# Minibinder mutations at an aromatic site on a DUF4123 protein

A phenylalanine on a helix, with a tryptophan beside it and acidic residues nearby, marks this site on a DUF4123 domain-containing protein from Pasteurellaceae. An 83-residue minibinder meets the site with its second, third and fourth helices and a loop. All structures and effects on binding described here are computed, and none is measured in a laboratory.

Target sequence: MNNKCIKYGLFDAAIMPQVWFNLDSWELKYEPLYRGDHQQIAEAIPYLIELDSTCDMQAVLDLLTLDNYQSGLLIESSDSLSDIISRLAYFYHVRNEQGEPFLRRFFDLKFFNNFLYNLTSQNLQFLFGKDLVFYYLDKDKAFYHKISLPAKELRFERVDLNHFIKR

Starting binder, which serves as the first lead: SKRERIAKILNDALVEIEKMNLSDKTKAVYKRIARRLLILAAEAPAANVKETVVKRAEQYVRIVVDPKRRRLAEELLKKIEGV

Structure prediction before any mutation:
Amino acid sequence: MNNKCIKYGLFDAAIMPQVWFNLDSWELKYEPLYRGDHQQIAEAIPYLIELDSTCDMQAVLDLLTLDNYQSGLLIESSDSLSDIISRLAYFYHVRNEQGEPFLRRFFDLKFFNNFLYNLTSQNLQFLFGKDLVFYYLDKDKAFYHKISLPAKELRFERVDLNHFIKR
Amino acid sequence: SKRERIAKILNDALVEIEKMNLSDKTKAVYKRIARRLLILAAEAPAANVKETVVKRAEQYVRIVVDPKRRRLAEELLKKIEGV
């Protein structure tokens, strides 16, 4: 019986400046998605933020939606921050056809569904692990997409944000 | 022109922030705001460059949580508003 899930968000500071402006002010646990020395690019990389570690989750989410920019990926999982960031980094740090290092923005909401549909079953199971659920705001802002992997098959549902926040 | 006056304010701000006794992160946040406003000032239509830059600066003020960083952004906004 494992009913304690942690709320996370994956947000790209390159397109959401409010992320980088405030990371050190929010008193939240976070990890950069970029593996390696990121000091020179810290203002332009994605961060996985443990949203449950503050009483101001709603305030953080409000800032992230302020200018109708993409609000990134919301994530619910019983796994730790370090476990989730390792798995996401596997899909972020890739190589192109020439063998050159490449950063794949798999979390870009324009392409995220296609990314999921093109993964092998093995990679889907690795990404989702035990119980990971993604949420992201629909482009028309009418609802959130909820994405899970029950019985090793992708399931898409439409929910409102309260489904994420209250759980 | 307003574009030139706004650009001078922002370039002067970039020089002056380096001299202030502030944390590295506070200086970096201020410099990123100023640099993004410079780009916007260069790209905005001449007829509404001030309004465009002011509106973006107001957005930056609203999204900075730290009071010291917000006050610095507000001071920069006030200078641009005076153009």

## I63M

I63, in binder helix 3, lies against target Q18, F21 and L63, and its backbone hydrogen-bonds to N22. The I63M design is predicted to bind more strongly than the starting binder and becomes the current lead. Methionine keeps the Q18, F21 and N22 contacts and exchanges target L63 for Y69. Its flexible, unbranched chain may fit this surface more easily.

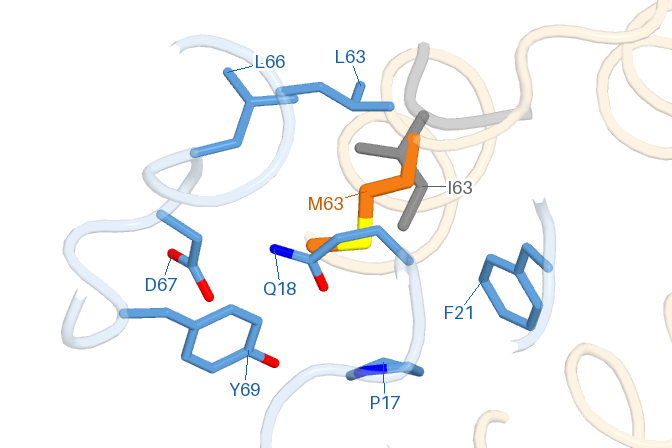
I63M, with the old side chain in gray, the new one in orange and target residues, including Q18, F21, L63 and Y69, in blue. These views use one predicted model apiece and draw its polar contacts as dashes; the discussion ignores those that don't recur across predictions.

## A28I

A28, in binder helix 2, rests on target W20. Predicted affinity goes down with A28I, so alanine stays. Isoleucine still touches W20, but binder K25 loses its hydrogen bond to that residue's backbone, and binder R32 leaves target P17 and F21. New contacts, from K25 to target D24 and from binder R62 to target D67, do not compensate. The added bulk may displace the helix.

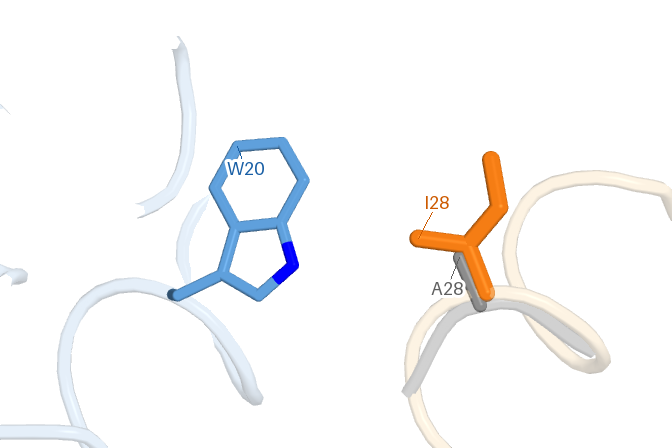
A28I beside target W20.

## K25H

K25, in binder helix 2, lies along target W20, hydrogen-bonds to its backbone and forms a salt bridge with D24. If tested, K25H is expected to come out behind the current lead, and it is not kept. Histidine retains both W20 interactions and touches D24, but the salt bridge disappears, probably because histidine is largely neutral. Elsewhere, binder R69 gains a hydrogen bond to target S25, while binder R32 and M63 lose contact with target W20 and Y69, respectively.

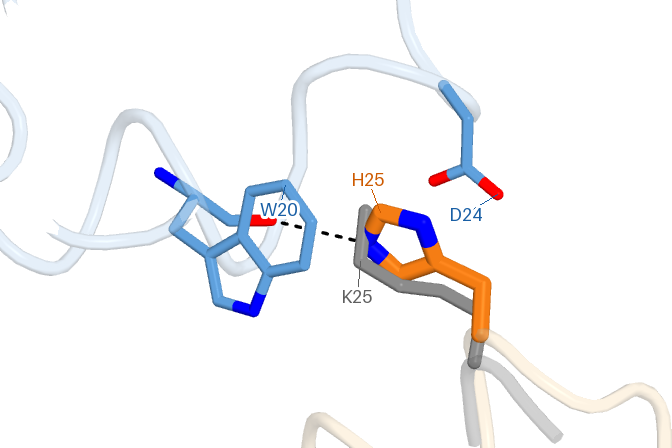
K25H with target W20 and D24.

## R69M

R69, in binder helix 4, hydrogen-bonds to the backbone of target F21 and forms a salt bridge with D24. The modelled R69M design associates far less readily than the current lead and is dropped. No reliable bound arrangement emerges, so its contacts cannot be described. Methionine has neither the charge nor the hydrogen-bond donors of arginine, a likely cause.

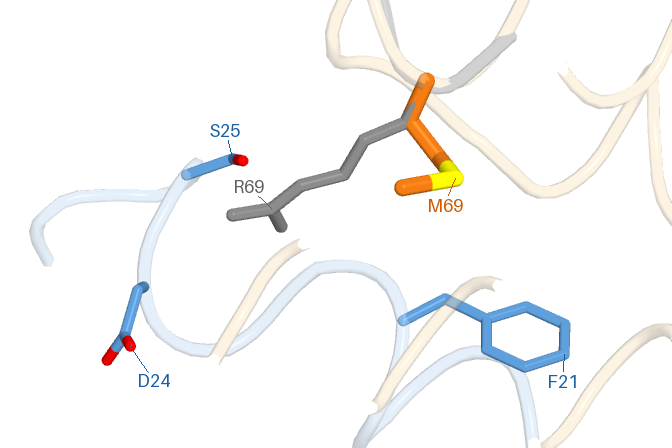
R69M with target F21, D24 and S25.

## V64L

V64, in the binder loop after helix 3, touches target F21. The prediction favors V64L, making I63M/V64L the current lead. Leucine also contacts F21, while binder V65 gains target S25 and M63 loses target Y69. The longer side chain may seat the loop more snugly.

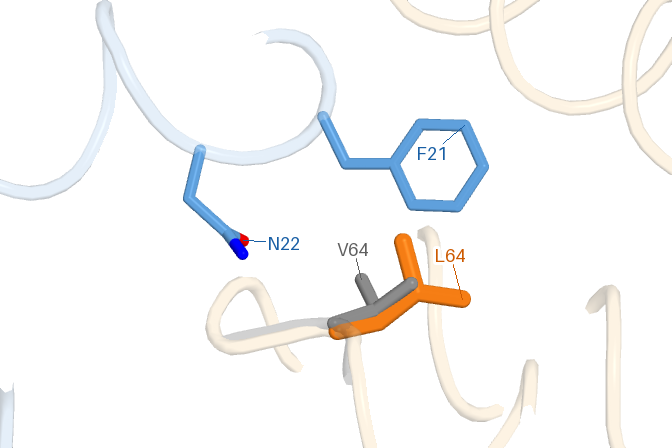
V64L with target F21 and N22.

## R69M in the I63M/V64L background

Binder R69 still engages target D24 and the F21 backbone in this background. Under R69M, predicted binding is severely impaired, and arginine stays. Methionine makes no lasting contact with the target, and binder K25 loses its hydrogen bond to target W20. The altered loop apparently cannot make up for the missing polar interactions.

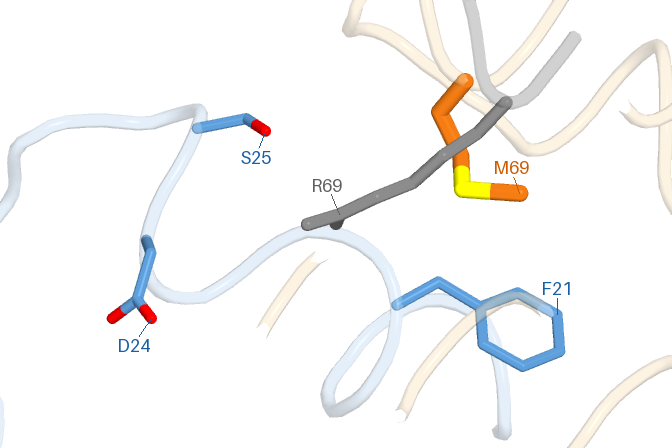
R69M in the I63M/V64L binder, with target F21, D24 and S25.

## V29G

V29, in binder helix 2, contacts both target W20 and F21. The V29G design seems, by prediction, to bind much less strongly than the current lead and is set aside. Glycine only grazes the two residues, binder K25 trades its salt bridge with target D24 for simple contact, and binder V65 leaves target S25. Removing the side chain probably opens a gap and may also loosen the helix.

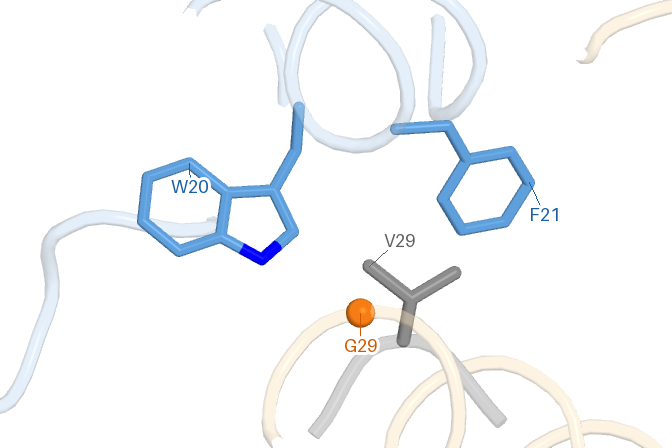
V29G with target W20 and F21.

## K25S

This mutation shortens binder K25, which spans target W20 and D24. Predicted affinity falls, and lysine is retained. Serine hydrogen-bonds to D24 but gives up the salt bridge and both W20 interactions, and binder V65 loses target S25. Together with K25H, this suggests that the position benefits from a positive charge on a long chain.

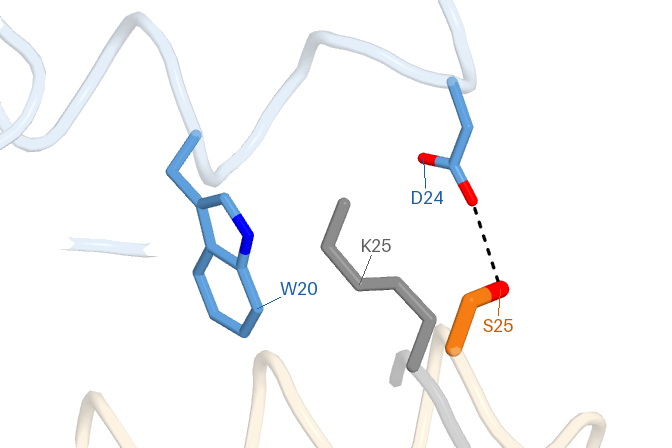
K25S with target W20 and D24.

## R69L

Leucine replaces binder R69, the helix 4 partner of target F21 and D24. This design is expected to finish far behind the current lead and is not carried forward. Leucine finds no stable contact with the target, and binder K25 again loses its bond to the target W20 backbone. A branched hydrocarbon appears no better suited to these polar partners than methionine.

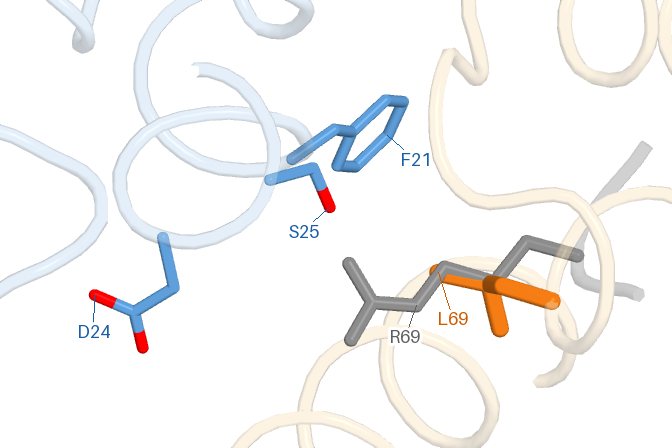
R69L with target F21, D24 and S25.

## V29I

V29I adds one carbon where binder V29 meets target W20 and F21. The modelled design associates about as readily as the current lead, which keeps valine. Isoleucine touches both aromatic residues, while binder K25 gains packing against target D24 and binder R32 loses it against target E43. The similar branched shape plausibly does the same job.

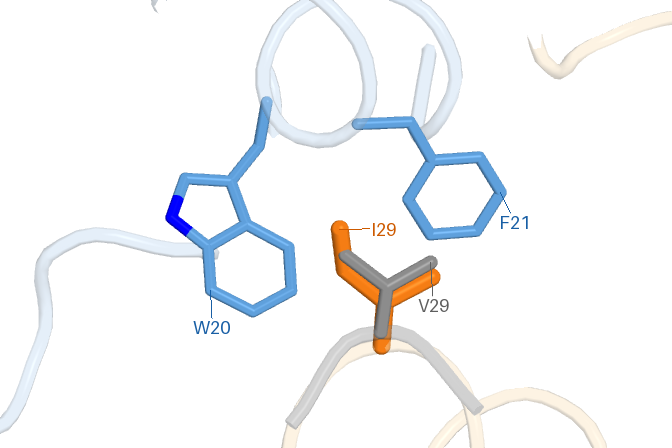
V29I with target W20 and F21.

## A28Y

A28Y puts a large ring where binder A28 touches target W20. The computed result is far worse than for the current lead, and alanine remains. Tyrosine contacts W20 and reaches target E43, adding a hydrogen bond there, so the contacts alone do not explain the loss. With A28I, the result suggests that there is little room at this position.

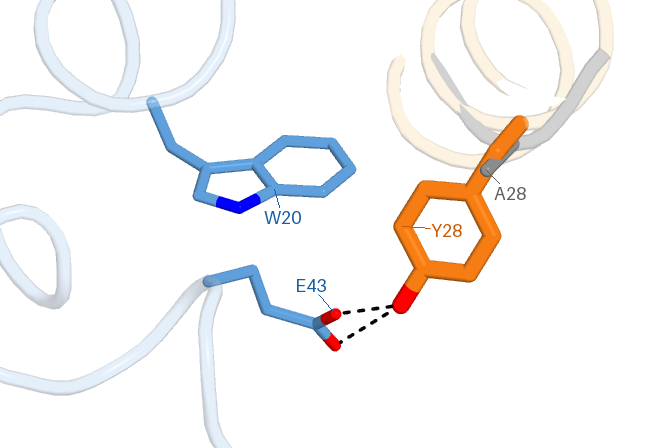
A28Y with target W20 and E43.

## R69V

A short, branched side chain replaces binder R69 at target F21 and D24. Predicted binding under R69V is greatly impaired, and the current lead stands. Valine holds no consistent contact with the target. Like methionine and leucine, it can supply neither the salt bridge nor the hydrogen bond, which probably accounts for their shared outcome.

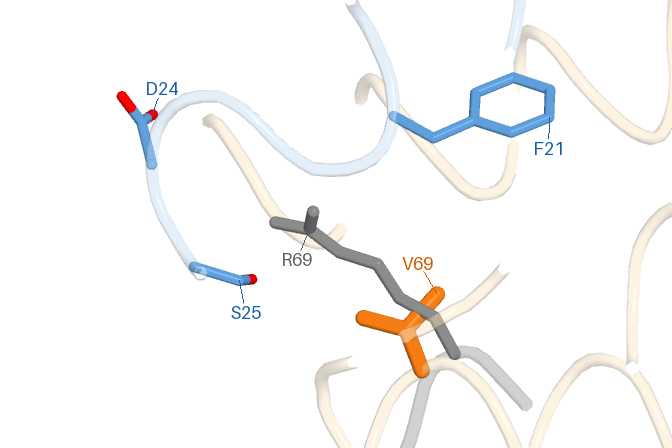
R69V with target F21, D24 and S25.

## V29M

V29M swaps binder V29, against target W20 and F21, for a longer, unbranched residue. The design is predicted to bind less strongly than the current lead and is not adopted. Methionine keeps F21 but loses W20. Since isoleucine is tolerated and glycine is not, branching close to the backbone may be what supports both rings at once.

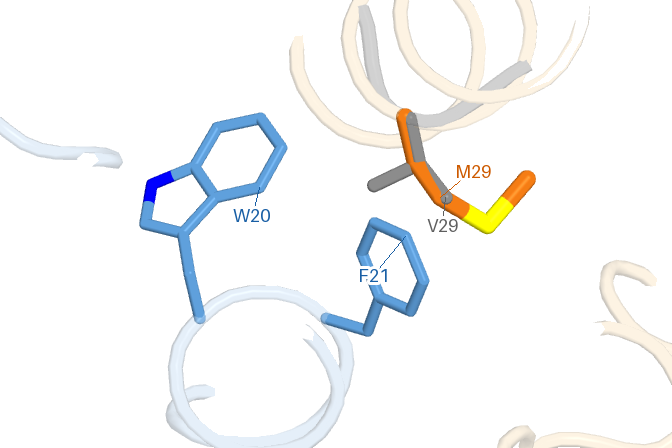
V29M with target W20 and F21.

## R32Y

In the current lead, R32 of binder helix 2 engages target E43 through packing, a salt bridge and a hydrogen bond to its backbone. Predicted affinity goes up with R32Y, and I63M/V64L/R32Y becomes the current lead. Tyrosine forgoes the polar bonds and lies against target P17, W20, F21 and E43. Covering this largely nonpolar patch with a ring is probably worth more than a salt bridge that competes with water.

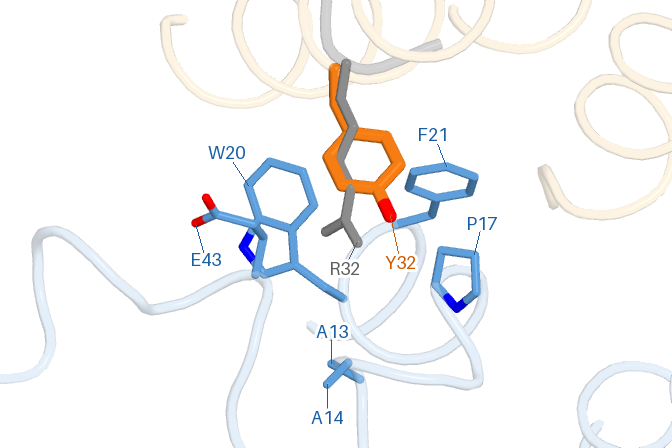
R32Y with target residues including P17, W20, F21 and E43.

## Q59Y

Q59, in binder helix 3, touches target D67. If tested, Q59Y is expected to come out roughly level with the current lead, so glutamine stays. Tyrosine contacts the same aspartate and finds no new partner, suggesting that a ring adds little here.

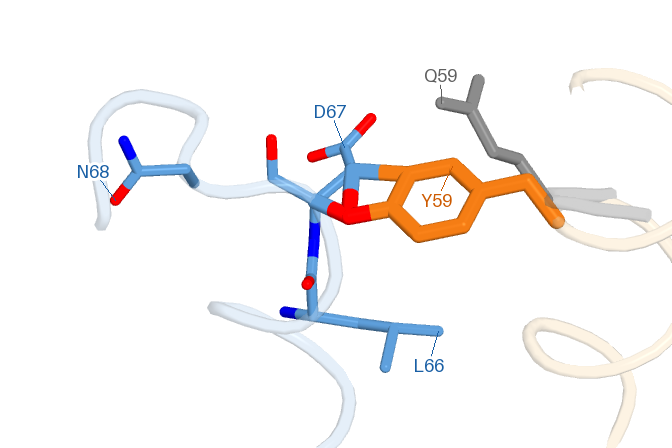
Q59Y with target L66, D67 and N68.

## R32Y/I63M/V64L

The best design overall carries R32Y/I63M/V64L. It is predicted to bind far better than the starting binder, and its interface is modelled with confidence.

Final sequence: SKRERIAKILNDALVEIEKMNLSDKTKAVYKYIARRLLILAAEAPAANVKETVVKRAEQYVRMLVDPKRRRLAEELLKKIEGV

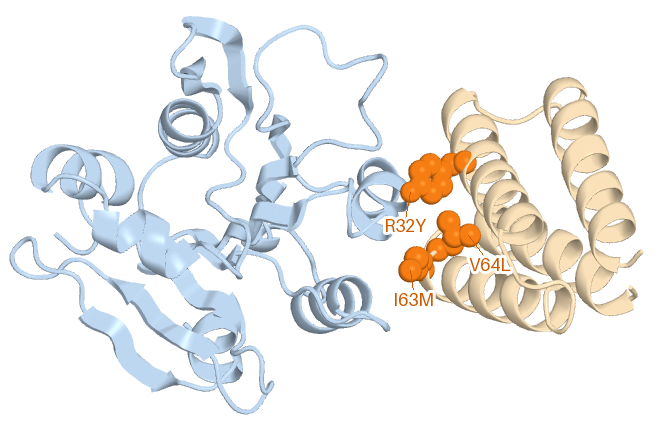
The final complex, with the target in pale blue, the binder in pale orange and the R32Y/I63M/V64L side chains as orange spheres.

The predictions favor a binder that surrounds target F21 and W20 with well-fitted nonpolar side chains. They prefer tyrosine at binder position 32, methionine at 63, leucine at 64, valine or isoleucine at 29, and a small alanine at 28. Binder I33 and Y60 also touch F21, the backbones of M63 and V65 bond to target N22, and binder R62 pairs with target D67, although no mutation isolates these contributions. Position 59 accepts either glutamine or tyrosine.

Beside this core, the predictions favor long, positive side chains at binder K25 and R69, each pairing with target D24 and bonding to the target backbone. They argue against a nonpolar residue at 69, histidine or serine at 25, bulk at 28, and glycine or methionine at 29.